# Swap by swap: a nanobody against an AcrIIA9 family protein

The target, a Cas9 inhibitor of the AcrIIA9 family from Lachnospiraceae: MFDLFGEMTAEEINKTAEGLKNEGDTENVYALAKENGISKEFVEMYLQGDIPALCDAMTAAVGKLDVEMGEKDVKAYSRKIPAEPIVEYLKQKAMEDEAVAVKIREKGKSLAGCLKHVESEARKKVSREKPYLADAVVYRMARDYYMKEAVK

The starting binder, a nanobody (VHH): QVQLVESGGGLVQAGDSLRLSCAASGRTFSKYLMGWFRQALGKEREFVAVIGMTGRITYYTDSVKGRFTISRDNAKNTVYLQMNSLKPEDTAVYYCARARGYGPLSVSDELLYDYWGQGTQVTVSS

Backbone model:
Amino acid sequence: MFDLFGEMTAEEINKTAEGLKNEGDTENVYALAKENGISKEFVEMYLQGDIPALCDAMTAAVGKLDVEMGEKDVKAYSRKIPAEPIVEYLKQKAMEDEAVAVKIREKGKSLAGCLKHVESEARKKVSREKPYLADAVVYRMARDYYMKEAVK
Amino acid sequence: QVQLVESGGGLVQAGDSLRLSCAASGRTFSKYLMGWFRQALGKEREFVAVIGMTGRITYYTDSVKGRFTISRDNAKNTVYLQMNSLKPEDTAVYYCARARGYGPLSVSDELLYDYWGQGTQVTVSS
Repeated sequence: MFDLFGEMTAEEINKTAEGLKNEGDTENVYALAKENGISKEFVEMYLQGDIPALCDAMTAAVGKLDVEMGEKDVKAYSRKIPAEPIVEYLKQKAMEDEAVAVKIREKGKSLAGCLKHVESEARKKVSREKPYLADAVVYRMARDYYMKEAVK
Repeated sequence: QVQLVESGGGLVQAGDSLRLSCAASGRTFSKYLMGWFRQALGKEREFVAVIGMTGRITYYTDSVKGRFTISRDNAKNTVYLQMNSLKPEDTAVYYCARARGYGPLSVSDELLYDYWGQGTQVTVSS
């Protein structure tokens, strides 16, 4: 995943797009956009000057989640923990709070990593006496994965 | 907080034209994409058109291409929908919407839009 350009923040996506655009390399602006979940409509707007950048922080997070939903590891976790409701929650939070959006694009963070974290934390909290978790607890675990500090 | 107020709806005959207006409050209107959606009775709201920040780039749903034109006047904080050759199937409440951003979401995805007008009714009789 992210094989052509690597993992990128929204700022890095936009800086790369600016460089490619200034060189007239529109083919690679489209390739950059596709790798990051950015639609052709927005590429056209960007190239024509009708938006100032290829993406913003909040929508860039949504694009990463959409691209990651197609990963083999994410699909494998769907039998244990349905990814779609968690992704819907994360998209909503990213569109509400730029700090969340920035963390979703932080290098080293991934949806697969998020799902593994949720599975691990869920195993710690379930027991014979409490064999289930409320949806809100699961969603908090997912958010906490992204929001935690990288080093402690 | 942003307010969006639509006007220009009404009852017309098939083949007629109408021009919808959407006035936006605030000083940052020119920094946002603007769109039109519509909702017919008993149906889900659907995308009609979107316009870029300077008005250069527009997109339309297929059923209105060639008949509807979205435009904007950034000095007046207003977006317009010129509707020509109206058909009974164009009957709906028309909503103006402001996009919260740009990039990965489809221009037709309602999650892209954070503020909505109250709507204006357009009724096209045969």

Residues are numbered sequentially along each chain. The target site includes a helix bearing Phe42 and Met45, a loop from Gly49 to Asp56, and further helical surface around Thr59 and Met95. At the start, the nanobody's CDR2 loop gathers around target Asp50, while its CDR3 loop spreads from target Phe42 to Met95.

All structures and outcomes here are computed by a structural model, so they are plausible but untested. Each round makes two swaps in the current lead, the best design so far.

## Round 1: L33F/L112I

L33F/L112I greatly reduces predicted binding. Binder Leu33, in CDR1, rests against target Phe42, Met45 and Ile51, and binder Leu112 also meets Phe42. Both swaps stay hydrophobic, so shape may be the problem, but the model cannot place the variant reliably enough to tell.

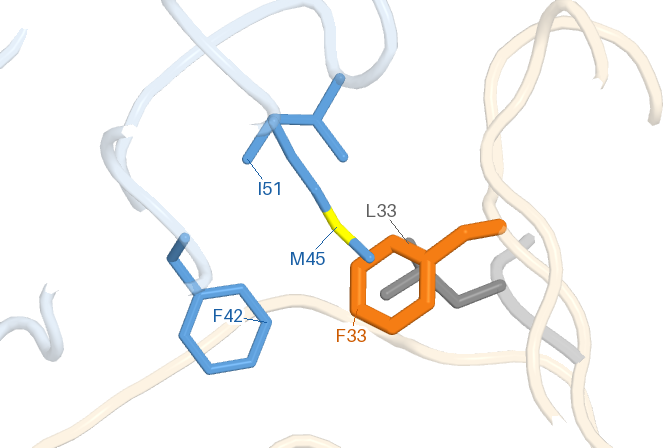
L33F beside target Phe42, Met45 and Ile51, with the old side chain gray, the new one orange and target residues blue. Here and below, any dashes link polar atoms that lie close in one sampled model; some don't hold up in repeat predictions, and the text doesn't count them.

## Round 2: R56Y/P104K

Predicted binding is reduced with R56Y/P104K. Binder Tyr56 leans on target Gln48 but lacks arginine's hydrogen bond to its backbone. Binder Lys104 forms a salt bridge with target Asp66, while giving up proline's contacts with Ile38 and Ala60. The new charge pair apparently does not cover the losses.

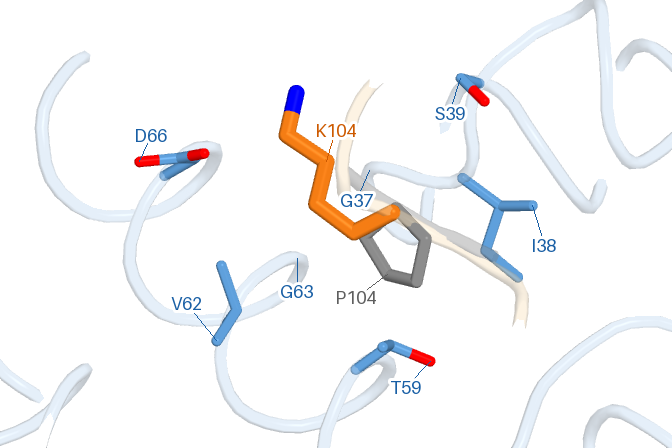
P104K among target Gly37, Ile38, Thr59 and Asp66.

## Round 3: Y102K/L105M

Y102K/L105M brings a large reduction in predicted binding. Binder Tyr102 lies along target Ile51 through Asp56, and binder Leu105 touches target Val62 and Met95. A flexible, charged lysine is plausibly a poor substitute for a broad ring, though there is no dependable complex to inspect.

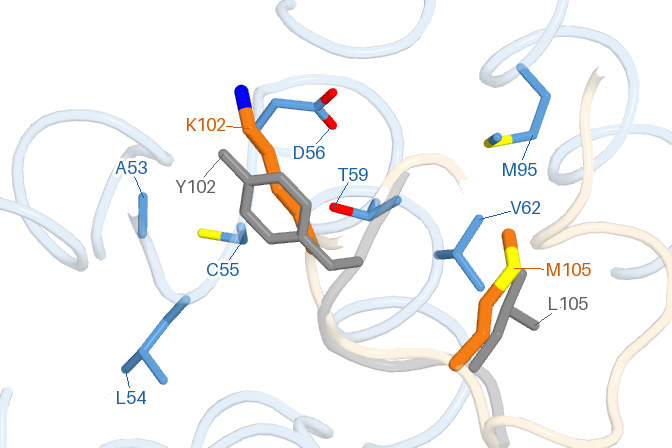
Y102K/L105M near target Ala53 to Asp56, Val62 and Met95.

## Round 4: L33M/I57N

With L33M/I57N, predicted binding is essentially unchanged. Binder Met33 keeps leucine's hydrophobic partners. Binder Asn57 trades isoleucine's packing against target Glu44 and Gln48 for side-chain hydrogen bonds to Gln48 and Asp50, suggesting that a polar residue can fit here. The starting design remains the current lead.

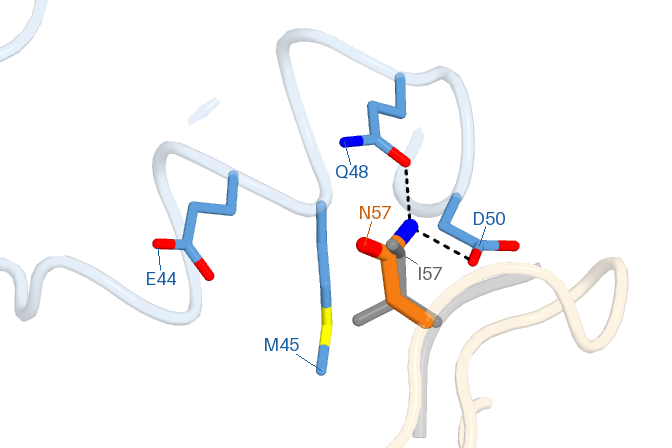
I57N with target Glu44, Met45, Gln48 and Asp50.

## Round 5: T54R/I57S

T54R/I57S improves predicted binding. Binder Arg54 loses threonine's side-chain hydrogen bond to target Asp50 but keeps the backbone one. Binder Ser57 drops isoleucine's contact with target Glu44, stays against Met45, and hydrogen bonds to Gln48 and Asp50. A small hydroxyl may suit this polar edge, though neither swap is tested alone. Both are carried forward.

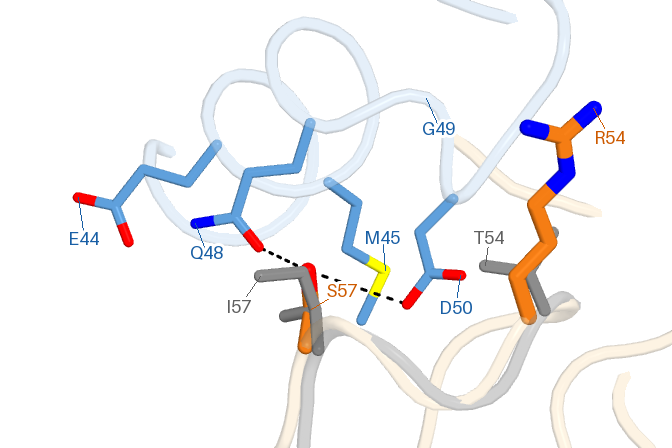
T54R/I57S around target Met45, Gln48 and Asp50.

## Round 6: R54Y/L105G

Predicted binding is improved by R54Y/L105G. Binder Tyr54 retains the backbone bond to target Asp50 and adds packing against it. Binder Gly105 gives up leucine's contacts with target Val62 and Met95, and its backbone instead hydrogen bonds to Gly37 and Ser39. Glycine's flexibility may let CDR3 settle closer. Both swaps join the current lead.

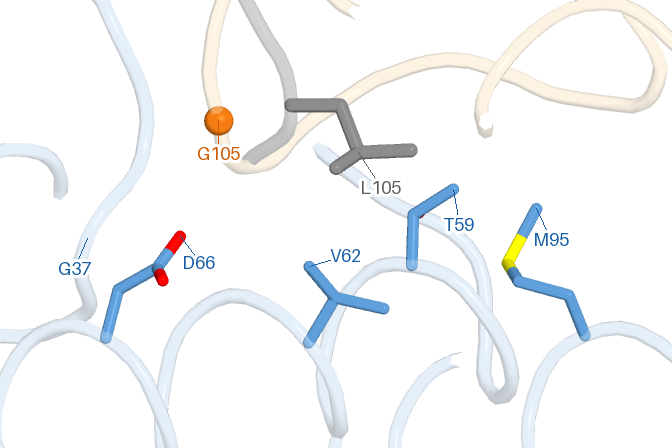
L105G with target Gly37, Val62 and Met95.

## Round 7: G52R/Y102W

After G52R/Y102W, predicted binding is sharply reduced. Binder Gly52 only grazes target Asp50, while binder Tyr102 lines the target loop. Both replacements are larger and could crowd the interface, but the variant yields no trustworthy arrangement to confirm that.

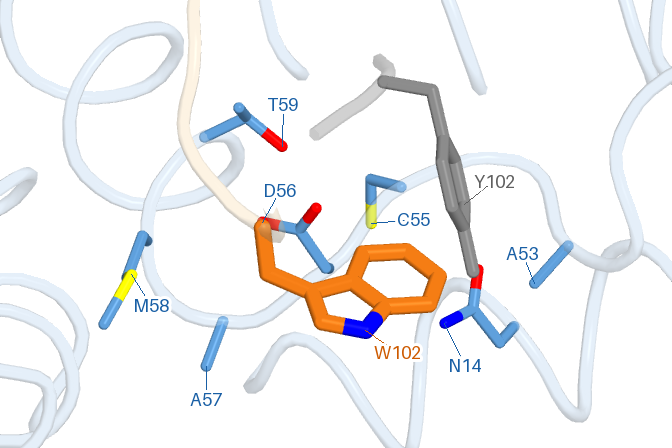
Y102W laid onto the earlier design's pose, near target Ala53, Cys55, Asp56 and Thr59.

## Round 8: Y59F/Y102P

Y59F/Y102P leaves predicted binding about level. Without the hydroxyl, binder Phe59 loses its hydrogen bonds to target Glu41 and Glu44 but still touches both. Binder Pro102 keeps much of the loop contact, losing target Phe42, Pro52 and the backbone bonds to Asp56 and Thr59. Binder Gly103 now bonds to target Thr59, which may compensate. Neither swap is kept.

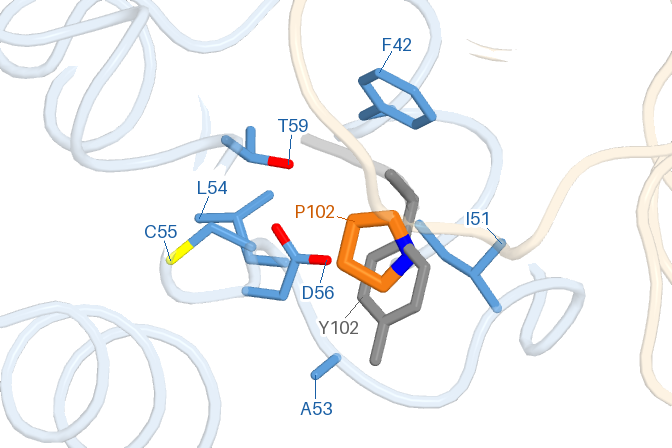
Y102P beside target Phe42, Ile51 and Ala53 to Asp56.

## Round 9: G101Y/L111M

Predicted binding is much reduced with G101Y/L111M. Like the glycine before it, binder Tyr101 merely brushes target Asp56 and Thr59. Binder Met111 holds target Lys91 but loses leucine's contact with Met95. Contacts also slip in CDR1 and CDR2, suggesting that the pair shifts how the nanobody sits.

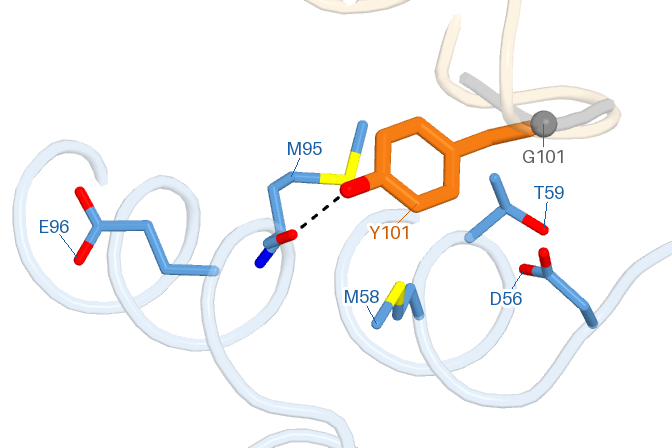
G101Y near target Asp56, Thr59 and Met95.

## Round 10: M53R/G105Y

M53R/G105Y reduces predicted binding by a wide margin. Binder Arg53 keeps methionine's packing from target Asp50 to Pro52, with less hydrogen bonding to Asp50. Binder Tyr105 forfeits glycine's backbone bonds to target Gly37 and Ser39 for only glancing contact. Binder Arg100 and Tyr102 lose bonds too, so the ring may displace CDR3.

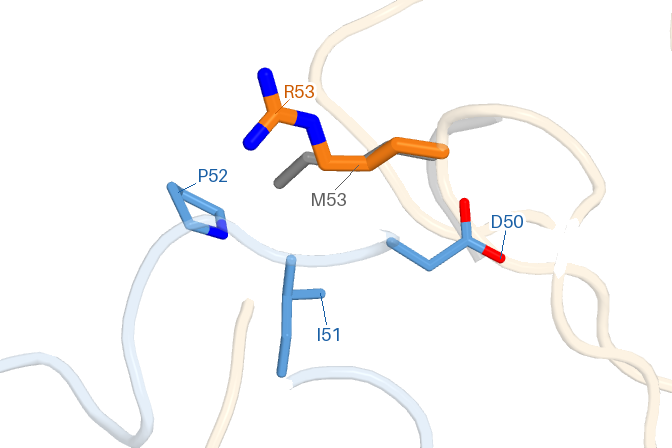
M53R against target Asp50, Ile51 and Pro52.

## Round 11: S57N/G101Q

For S57N/G101Q, predicted binding is reduced. Binder Asn57 touches target Gln48 without serine's hydrogen bond, and binder Gln101 skims target Ile51 and Pro52 instead of Asp56 and Thr59. Asparagine was tolerated in round 4, which casts some suspicion on losing Gly101, although the surrounding sequence differs.

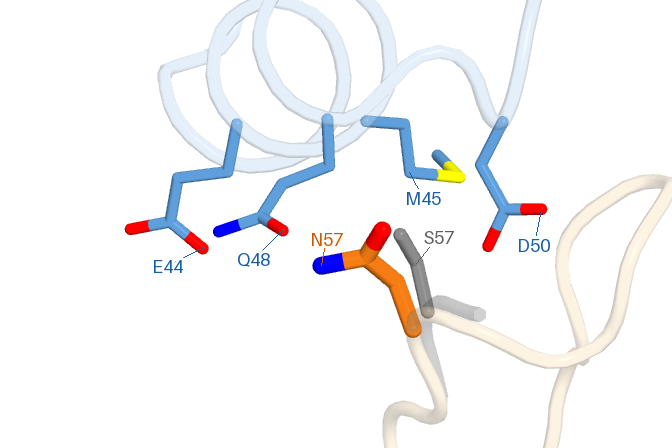
S57N beside target Met45, Gln48 and Asp50.

## Round 12: R56Y/L112Q

R56Y/L112Q results in reduced predicted binding. Binder Tyr56 stays near target Gly49 and Asp50 but does not reproduce arginine's hydrogen bonds to the Gln48 and Gly49 backbone. Binder Gln112 leaves target Phe42, where leucine provided a hydrophobic partner. Either loss could matter.

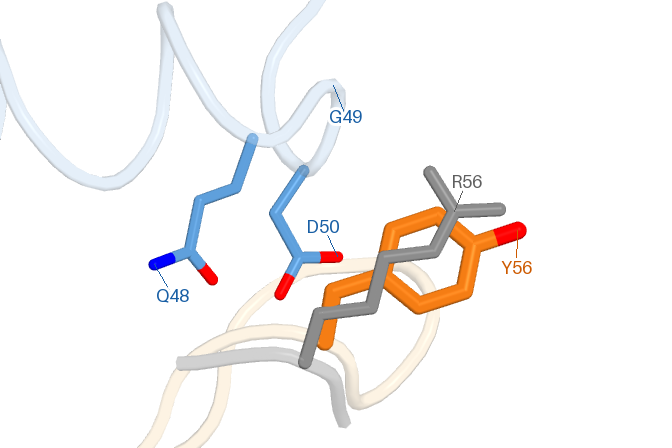
R56Y with target Gln48, Gly49 and Asp50.

## Round 13: Y54F/Y59L

Predicted binding is reduced under Y54F/Y59L. Binder Phe54 meets target Asp50 just as tyrosine does. Binder Leu59 retains only packing with target Glu41, losing the Met45 contact and the hydrogen bonds to Glu41 and Glu44. Alongside round 8, this suggests that the ring at 59 matters more than its hydroxyl.

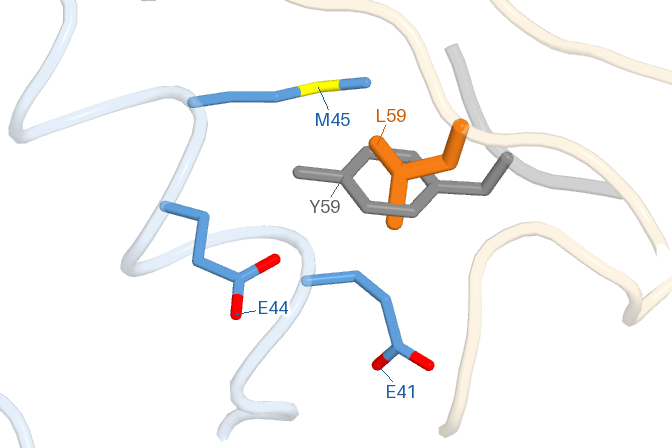
Y59L facing target Glu41, Glu44 and Met45.

## Round 14: G52R/Y102F

G52R/Y102F strongly reduces predicted binding, and the model finds no convincing placement. Binder Phe102 removes just a hydroxyl from the ring lining the target loop. G52R, shared with round 7, is the likelier cause: there may be no room for arginine where binder Gly52 approaches target Asp50.

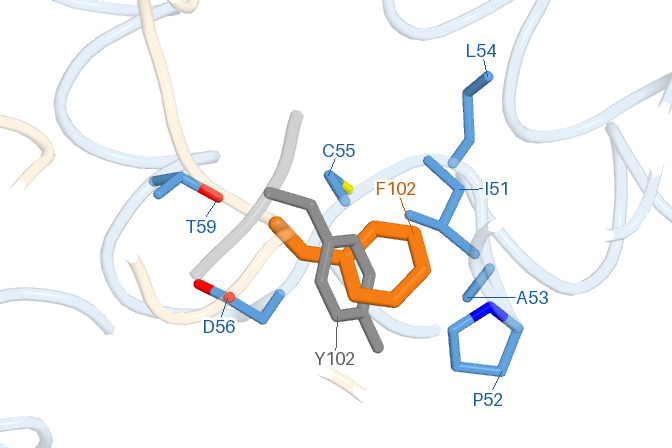
Y102F laid onto the earlier design's pose, along target Ile51 to Asp56 and Thr59.

## Round 15: Y54F/L112N

With Y54F/L112N, predicted binding is greatly reduced. Binder Phe54 again preserves the contacts with target Asp50. Binder Asn112 loses target Phe42 and finds no lasting partner, and binder Tyr102 also comes away from Phe42. Leucine at 112 may help hold this hydrophobic cluster together.

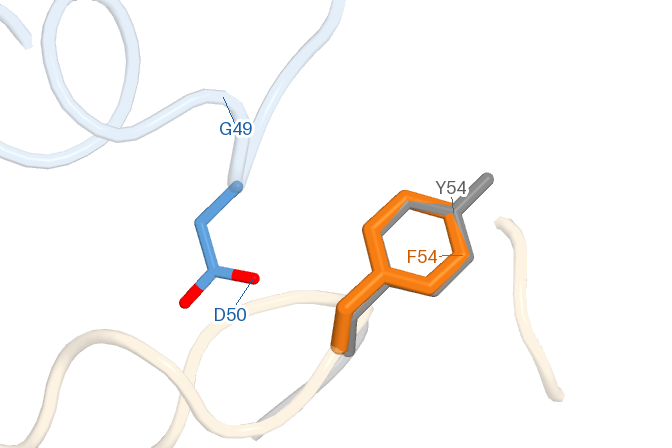
Y54F next to target Gly49 and Asp50.

## Round 16: S57T/G103R

A steep reduction in predicted binding follows S57T/G103R. Binder Thr57 packs more widely than serine, but its side chain bonds to target Asp50 instead of Gln48. Binder Arg103, like glycine, makes only faint contact, while binder Arg100 and Tyr102 lose hydrogen bonds to target Met95 and Asp56, respectively. A long side chain at 103 may distort CDR3.

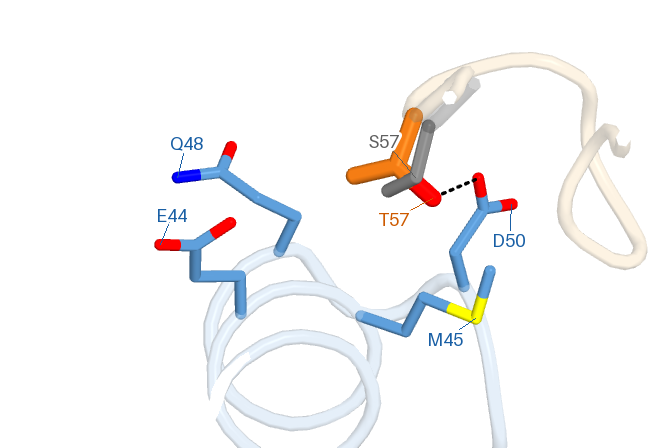
S57T among target Glu44, Met45, Gln48 and Asp50.

## Round 17: Y102F/P104A

With Y102F/P104A, predicted binding is improved. Binder Phe102 keeps tyrosine's contacts and adds packing and a backbone-to-backbone hydrogen bond with target Asp56. Binder Ala104 retains proline's contact with target Thr59, reaches Phe42 and bonds to the Ser39 backbone. Unlike proline, alanine has a backbone NH to donate, which may explain that bond. Both swaps enter the current lead, adding to the suspicion on G52R in round 14.

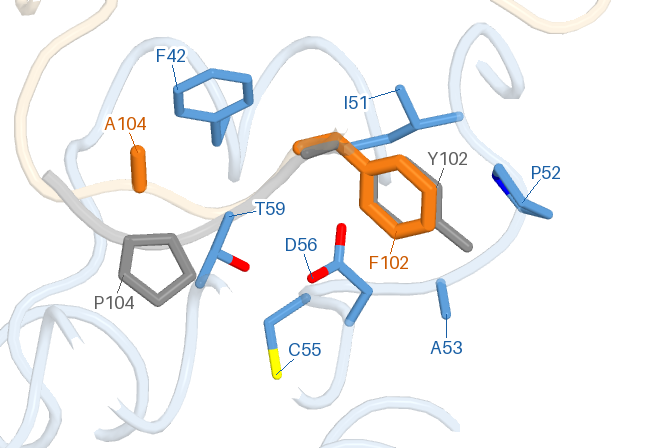
Y102F/P104A with target Phe42, Ile51, Asp56 and Thr59.

## Round 18: L33G/F102V

L33G/F102V leaves predicted binding severely reduced. Binder Gly33 has no side chain to replace leucine against target Phe42 and Met45. Binder Val102 loses the ring's contacts with target Phe42, Ile51 and Leu54, along with the backbone bonds to Asp56 and Thr59. Together, the swaps probably strip away too much hydrophobic contact.

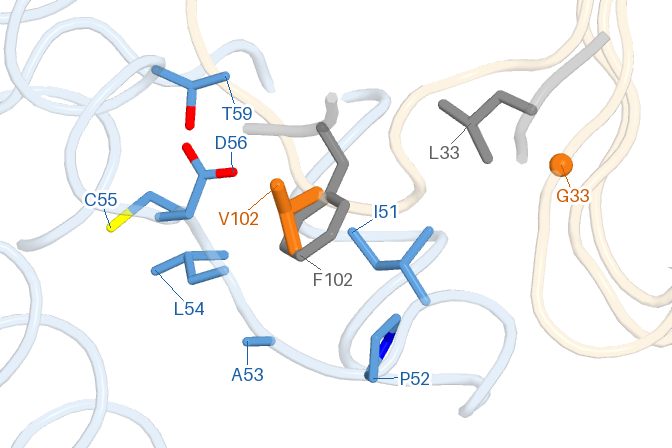
L33G/F102V near target Ile51 to Asp56 and Thr59.

## The final design: T54Y/I57S/Y102F/P104A/L105G

The best design comes from round 17, and its predicted binding is greatly improved over the start, with a confidently modelled interface.

Its sequence: QVQLVESGGGLVQAGDSLRLSCAASGRTFSKYLMGWFRQALGKEREFVAVIGMYGRSTYYTDSVKGRFTISRDNAKNTVYLQMNSLKPEDTAVYYCARARGFGAGSVSDELLYDYWGQGTQVTVSS

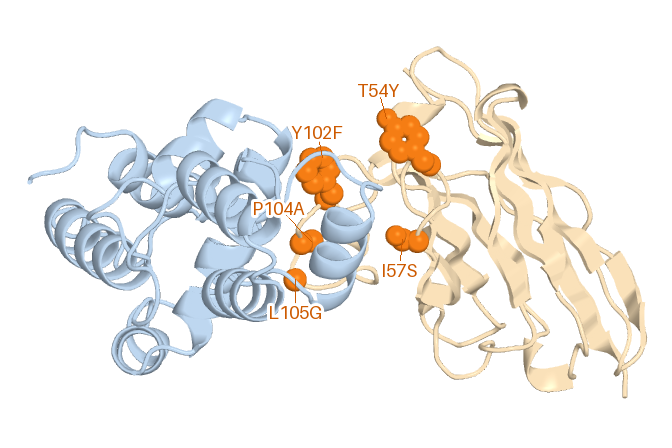
The final complex, with the target pale blue, the binder pale orange and the side chains that differ from the start as orange spheres.

## What this target wants

Because every swap comes paired, preferences at single positions are inferences. In CDR2, the predictions favor backbone hydrogen bonds from binder positions 53 to 57 around target Asp50. The favored binder side chains there are Met53 and Tyr54 for packing, Arg56 for bonds to the target backbone, and a small, polar Ser57. An aromatic residue at binder position 59 covers target Glu41 and Met45.

Target Phe42 calls for hydrophobic partners, supplied by binder Leu33, Phe102, Val107 and Leu112, while binder Arg100 and Leu111 cover target Met95. Phenylalanine at 102 also lines the target loop, though proline is tolerated in one pairing. Small residues at binder 104 and 105 appear to let the backbone bond to target Ser39 and Gly37.

The predictions argue against bulky replacements for binder glycines 52, 101, 103 and 105, polar residues at 112, tyrosine at 56, and either a ring or glycine at 33. Overall, they favor a binder that keeps target Phe42 covered and brings its own backbone close enough to hydrogen bond with the target's loops.